Designing a minibinder against 50S ribosomal protein L37e

The target was 50S ribosomal protein L37e: MGKIDDYIAANSLKPSSTLYHTNRNIEGTGKIRVLVPKSDGIARVEYKCPKCGHESYAEQGWKRPFSIKCAGCGTKIGVPKLKQQFKRDMKKGKA

Starting binder: SDVLEDQLDMPPEQVENLTPFELELIEEELTKVVAAGKSKKRYIFVKMMAKQAEKMMDKAKEKGLTVQYKGLKKIYNIAKDYIKDYNS

The two are predicted to dock like this:
Amino acid sequence: MGKIDDYIAANSLKPSSTLYHTNRNIEGTGKIRVLVPKSDGIARVEYKCPKCGHESYAEQGWKRPFSIKCAGCGTKIGVPKLKQQFKRDMKKGKA
Amino acid sequence: SDVLEDQLDMPPEQVENLTPFELELIEEELTKVVAAGKSKKRYIFVKMMAKQAEKMMDKAKEKGLTVQYKGLKKIYNIAKDYIKDYNS
Repeated sequence: MGKIDDYIAANSLKPSSTLYHTNRNIEGTGKIRVLVPKSDGIARVEYKCPKCGHESYAEQGWKRPFSIKCAGCGTKIGVPKLKQQFKRDMKKGKA
Repeated sequence: SDVLEDQLDMPPEQVENLTPFELELIEEELTKVVAAGKSKKRYIFVKMMAKQAEKMMDKAKEKGLTVQYKGLKKIYNIAKDYIKDYNS
């Protein structure tokens, strides 16, 4: 059903040929899926905007930290990073 | 690597979002990490991966998600073996 799955199938993309993949639910009913193949390093993005509900597919240059602007409302959509808070807590040693 | 930074960094309730494709990707990347040798930075990271994999395994079992459970078990075992070896 999705364009990312169509790409994987059409190109017989293997995990070993992939730089990055994520598939996340985000706040509200928002969603984001990102696939970056090694062959071209272009991020293939499917999202549902958590603010306006716009659903779209896009391709953009792969960069970190990853984000994409919603084509419907312009809000910034990123991948939630739970691990960053965990690493901060471990570094501080929590008093 | 950058790939592993985000892969299991999700609430366990989202375990159904893991596909066979992603489970294989995580296993491959974790195998590279543990093969790179022993360091405190890798140890802390691998411990975090084991902890997350275990939580997600529990949720997958609760939801009857056999594919996710089996893939996460492989990931968990790789991490646990490294931790055991590091502490030996």

All structures and binding effects described here came from computation rather than experiment.

The first design changed L to M at position 8, in the binder's first helix, and ranked about the same as the start. Neither side chain kept a consistent contact with the target, which probably explains the indifference. The starting binder remained the template, meaning the best design so far, on which the next edit was made.

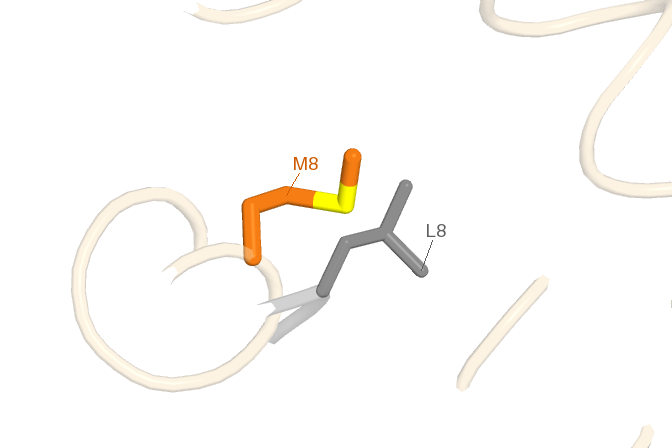
L to M at position 8, with the old side chain gray and the new one orange; target residues, blue in close-ups, are too distant to appear here. Only one of the repeated predictions is pictured each time, with dashes for its possible hydrogen bonds; the discussion ignores those that don't recur across predictions.

D to N at position 2, also in the first helix, left predicted binding essentially unchanged. The neutral amide gave up a salt bridge to target R64 and only grazed that residue. New contacts elsewhere, including binder V3 against target Y20, may have offset the loss. The edit was not kept.

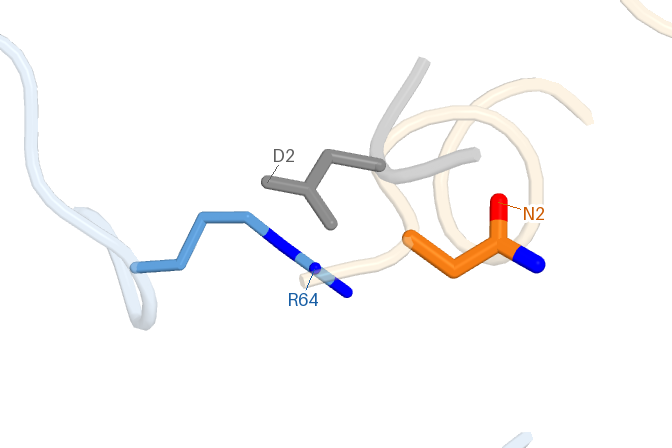
D to N at position 2, with target R64.

With E to Y at position 5, the ranking again held level. Binder E5 had made a salt bridge to target R64 and a backbone hydrogen bond to target K83, whereas the tyrosine simply rested against K83. Binder D2 also lost R64, but binder D6 picked it up, suggesting that the acids on this helix could cover for one another.

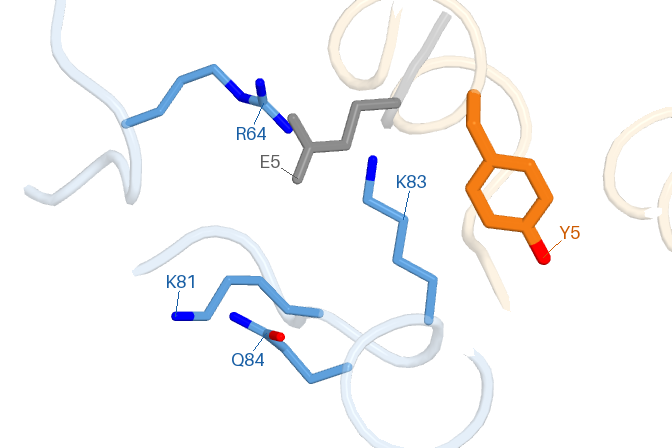
E to Y at position 5, with target R64, K81, K83 and Q84.

In the second helix, E to Q at position 22 made no appreciable difference to the ranking. Glutamine stayed against target H21 and added a hydrogen bond to its backbone, while binder D2 and E5 both lost their salt bridges to target R64. Gains and losses may have cancelled, and the template kept E22.

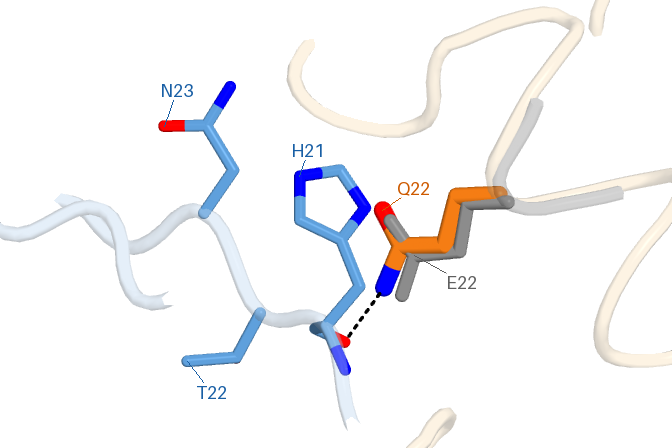
E to Q at position 22, with target H21, T22 and N23.

Q to D at position 14, in the loop between those helices, ranked on a par with the template and was not adopted. Glutamine had hydrogen bonded to the backbone of target N25. The shorter aspartate still touched N25 and hydrogen bonded to it, apparently doing a similar job.

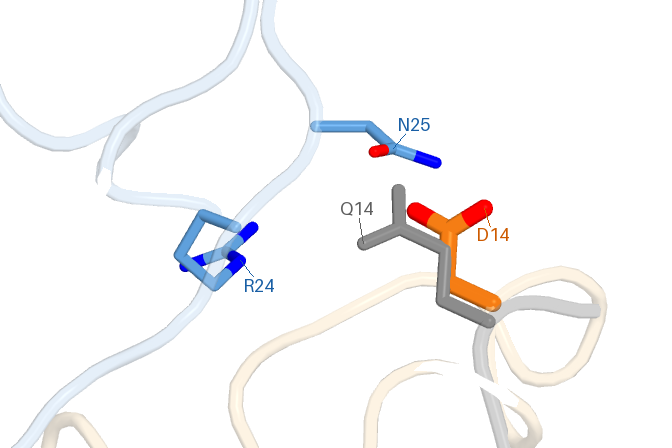
Q to D at position 14, with target R24 and N25.

L to F at position 25, in the second helix, was predicted to strengthen binding. Leucine had lain against target loop residues P15 and T18. Phenylalanine left P15, kept T18 and reached L19 and Y20 on the adjoining strand, a surface that its broad, flat ring probably covered better. Binder D6 also gained contact with target V79, while binder E5 lost its backbone hydrogen bond to target K83. This design became the template.

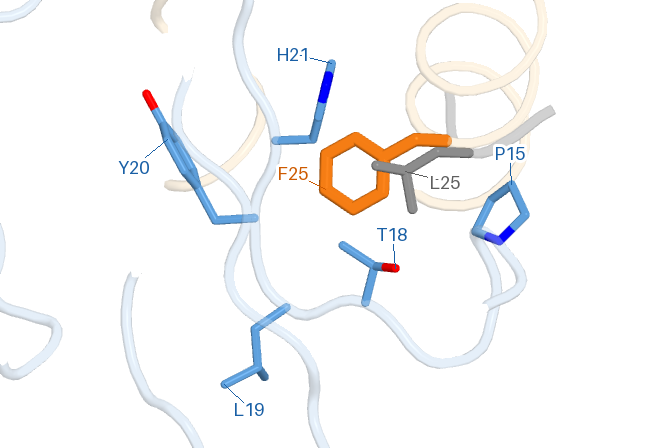
L to F at position 25, with target P15, T18, L19, Y20 and H21.

One helical turn away, F to I at position 21 ranked worse. Binder F21 had nestled among target I8, L13, K14, P15, T18, H21 and L35, a largely nonpolar patch. The edited binder could not be placed reliably on the target, so there were no new contacts to compare. A smaller, beta-branched side chain may have been unable to fill the ring's space.

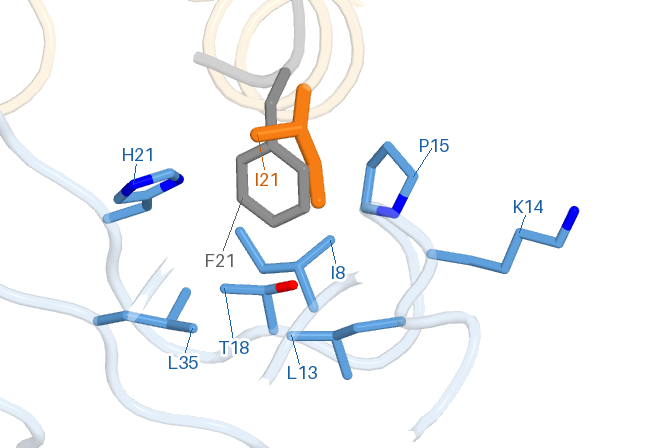
F to I at position 21, with target I8, L13, K14, P15, T18, H21 and L35.

M to V at position 10, in the binder's loop, had little effect on predicted binding. Both side chains leaned on target R24, so methionine's length seemed unnecessary, although binder D9 lost its hold on target K83. The template kept M10.

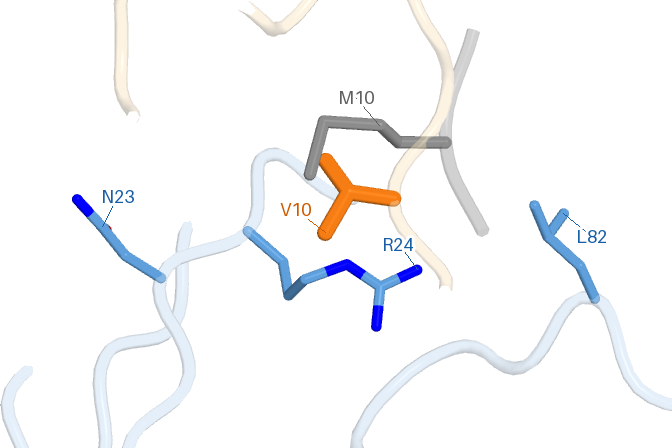
M to V at position 10, with target N23, R24 and L82.

F to L at position 21 was predicted to weaken binding. Leucine retained target I8, L13, K14, P15 and H21 but no longer reached T18 or L35, and binder D6 lost target Y20 and V79. Being hydrophobic was apparently not enough here without the size and shape of the ring.

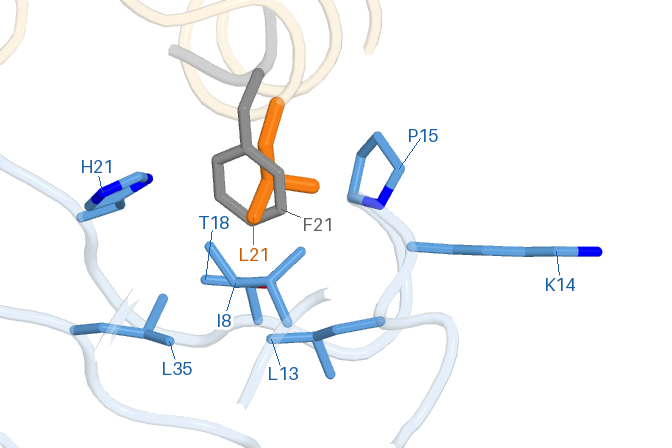
F to L at position 21, with target I8, L13, K14, P15, T18, H21 and L35.

A design with K to S at position 41, in the third helix, ranked about level with the template and did not replace it. Neither residue engaged the target in a lasting way, and the other contacts were undisturbed.

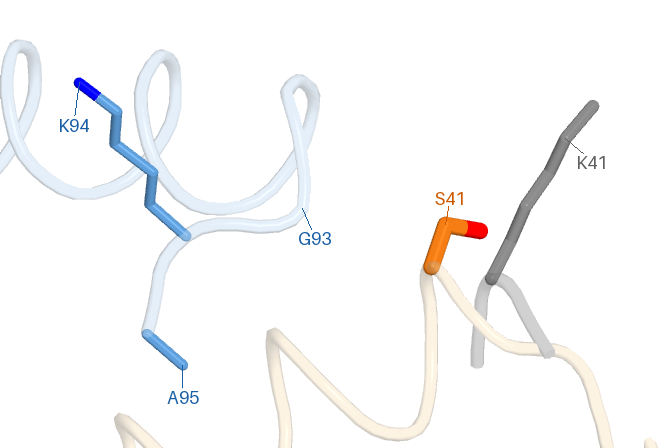
K to S at position 41, with target G93, K94 and A95.

E to Q at position 22 was then tried on the template carrying F25, and it ranked worse. Glutamine touched target H21 as glutamate had, but binder F25 slipped from target Y20 to P15, and binder D6 lost target V79. The same edit had been neutral beside binder L25, so its cost probably lay in unsettling the new ring.

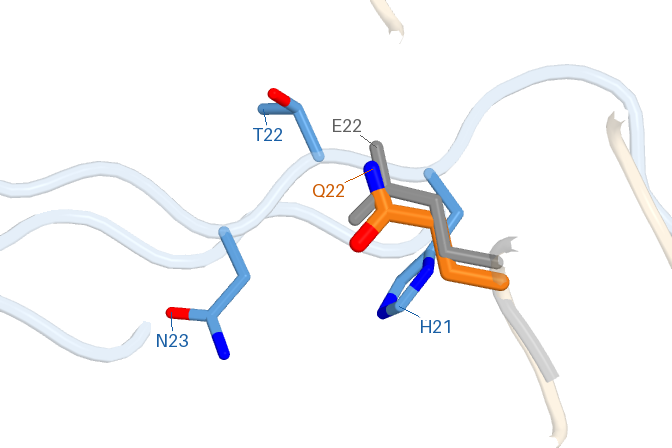
E to Q at position 22, with target H21, T22 and N23.

E to T at position 22 also ranked worse. Threonine kept the contact with target H21 and even added a hydrogen bond to it, yet binder F25 and D6 shifted just as they had with glutamine. An extra hydrogen bond need not pay for a disturbance to nearby packing.

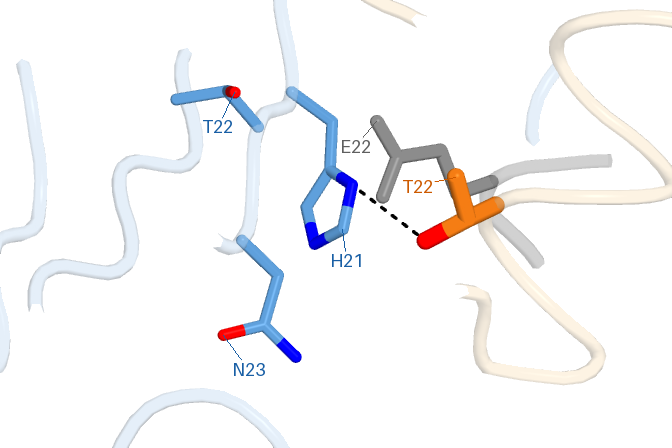
E to T at position 22, with target H21, T22 and N23.

E to G at position 22 was predicted to strengthen binding. Glycine made only a glancing contact with target H21, but binder F25 now reached H21 while keeping target Y20. Glycine usually destabilizes a helix, so the likely benefit was room for the neighboring ring to settle against the target. G22 joined F25 in the template.

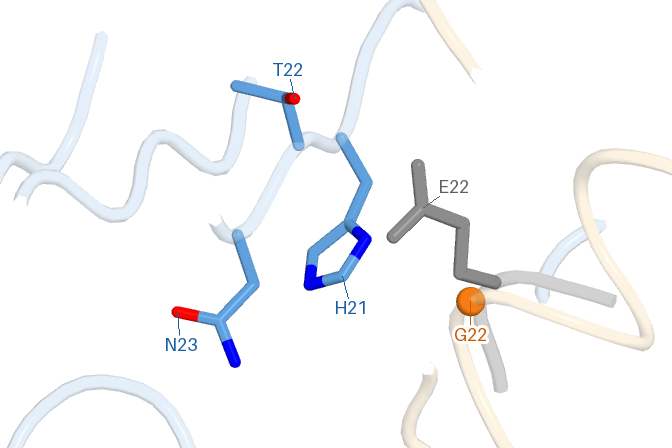
E to G at position 22, with target H21, T22 and N23.

D to V at position 9, at the end of the first helix, left the ranking roughly where it was. Aspartate had hydrogen bonded to the backbone of target L82 and K83. Valine lost those bonds, kept the backbone hydrogen bond to target R24 and sat against target L82 and F86. The binder shifted, and its E28 lost target P15 and S16. Nonpolar contact may have compensated for the lost polar bonds, but the edit was not carried forward.

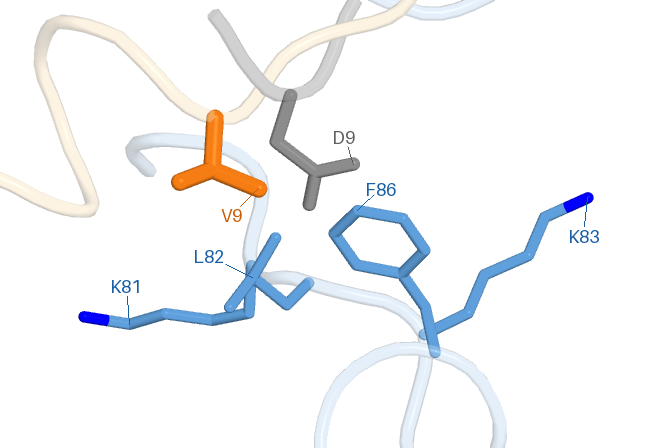
D to V at position 9, with target K81, L82, K83 and F86.

Predicted binding hardly moved with K to Q at position 32, in the second helix. The edit removed a positive charge near target K38, but glutamine found no stable partner, and binder E28 again lost target P15 and S16. Any relief from repulsion was presumably small or offset, and K32 stayed in the template.

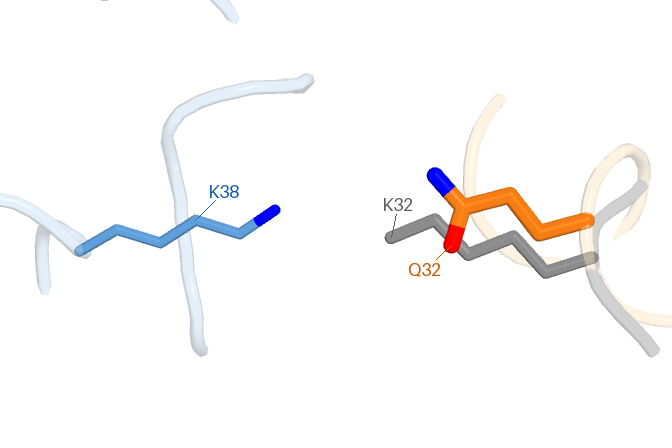
K to Q at position 32, with target K38.

F to M at position 21 ranked far worse. Methionine held on to target I8, L13, K14 and P15 but lost T18, H21 and L35, and binder F25 lost target H21 too. As with leucine, a nonaromatic side chain seemed unable to span the whole patch.

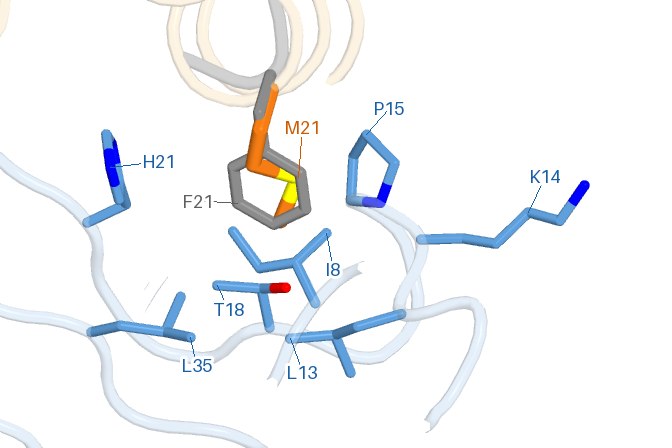
F to M at position 21, with target I8, L13, K14, P15, T18, H21 and L35.

Q to F at position 7, in the first helix, was predicted to strengthen binding greatly. Glutamine had hydrogen bonded to the backbone of target H21, whereas phenylalanine had no persistent target partner, so its own contacts did not explain the gain. Nearby, binder D2 gained contact with target Y20 and a salt bridge to target R64. Binder D6 gave up target Y20 and a backbone hydrogen bond to target R24, and bonded to target T22 instead. The helix may have seated better, though that is only an inference. The edit was kept.

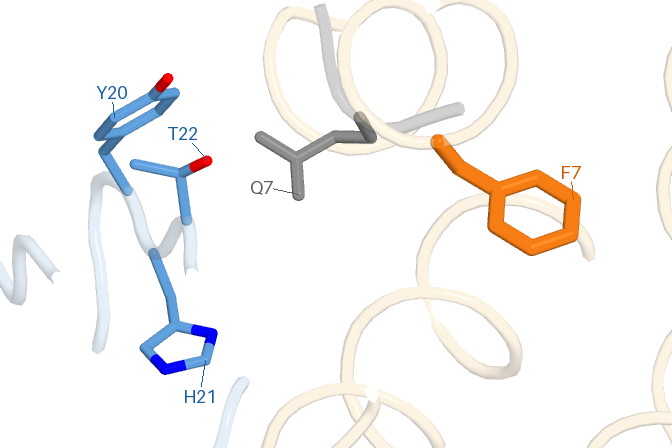
Q to F at position 7, with target Y20, H21 and T22.

The best design overall combined Q to F at position 7, E to G at position 22 and L to F at position 25. It ranked far better than the start, and its interface was predicted with confidence.

Final binder: SDVLEDFLDMPPEQVENLTPFGLEFIEEELTKVVAAGKSKKRYIFVKMMAKQAEKMMDKAKEKGLTVQYKGLKKIYNIAKDYIKDYNS

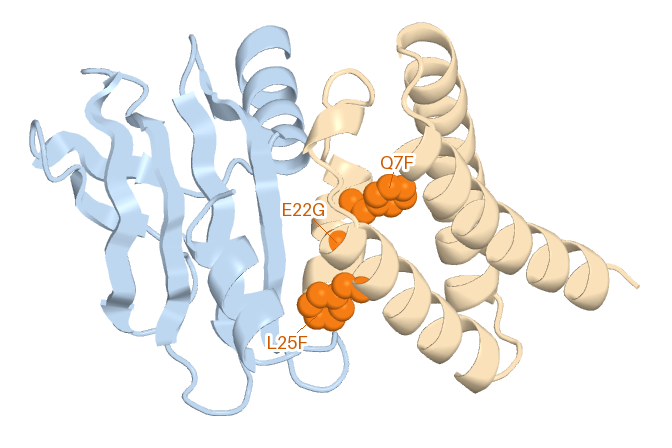
The whole final complex, with the target pale blue, the binder pale orange and the side chains that differ from the start as orange spheres.

Against this target, the predictions favored two aromatic rings on the binder's second helix: F21 in the patch formed by target I8, L13, K14, P15, T18, H21 and L35, and F25 across target P15 and T18 through H21. Between them, position 22 did best as glycine, probably by leaving room. Phenylalanine was strongly favored at position 7, for reasons that remained unclear. Polar binder residues completed the modelled interface, with D2 pairing with target R64, D6 and D9 with target R24, Q14 and N17 bonding to target N25, and E28 to the backbone of target S16. The single substitutions tried at binder positions 2, 5, 8, 9, 10, 14, 32 and 41 were tolerated without benefit. The edits to avoid, by these predictions, were isoleucine, leucine or methionine at position 21, and glutamine or threonine at position 22 once F25 was in place.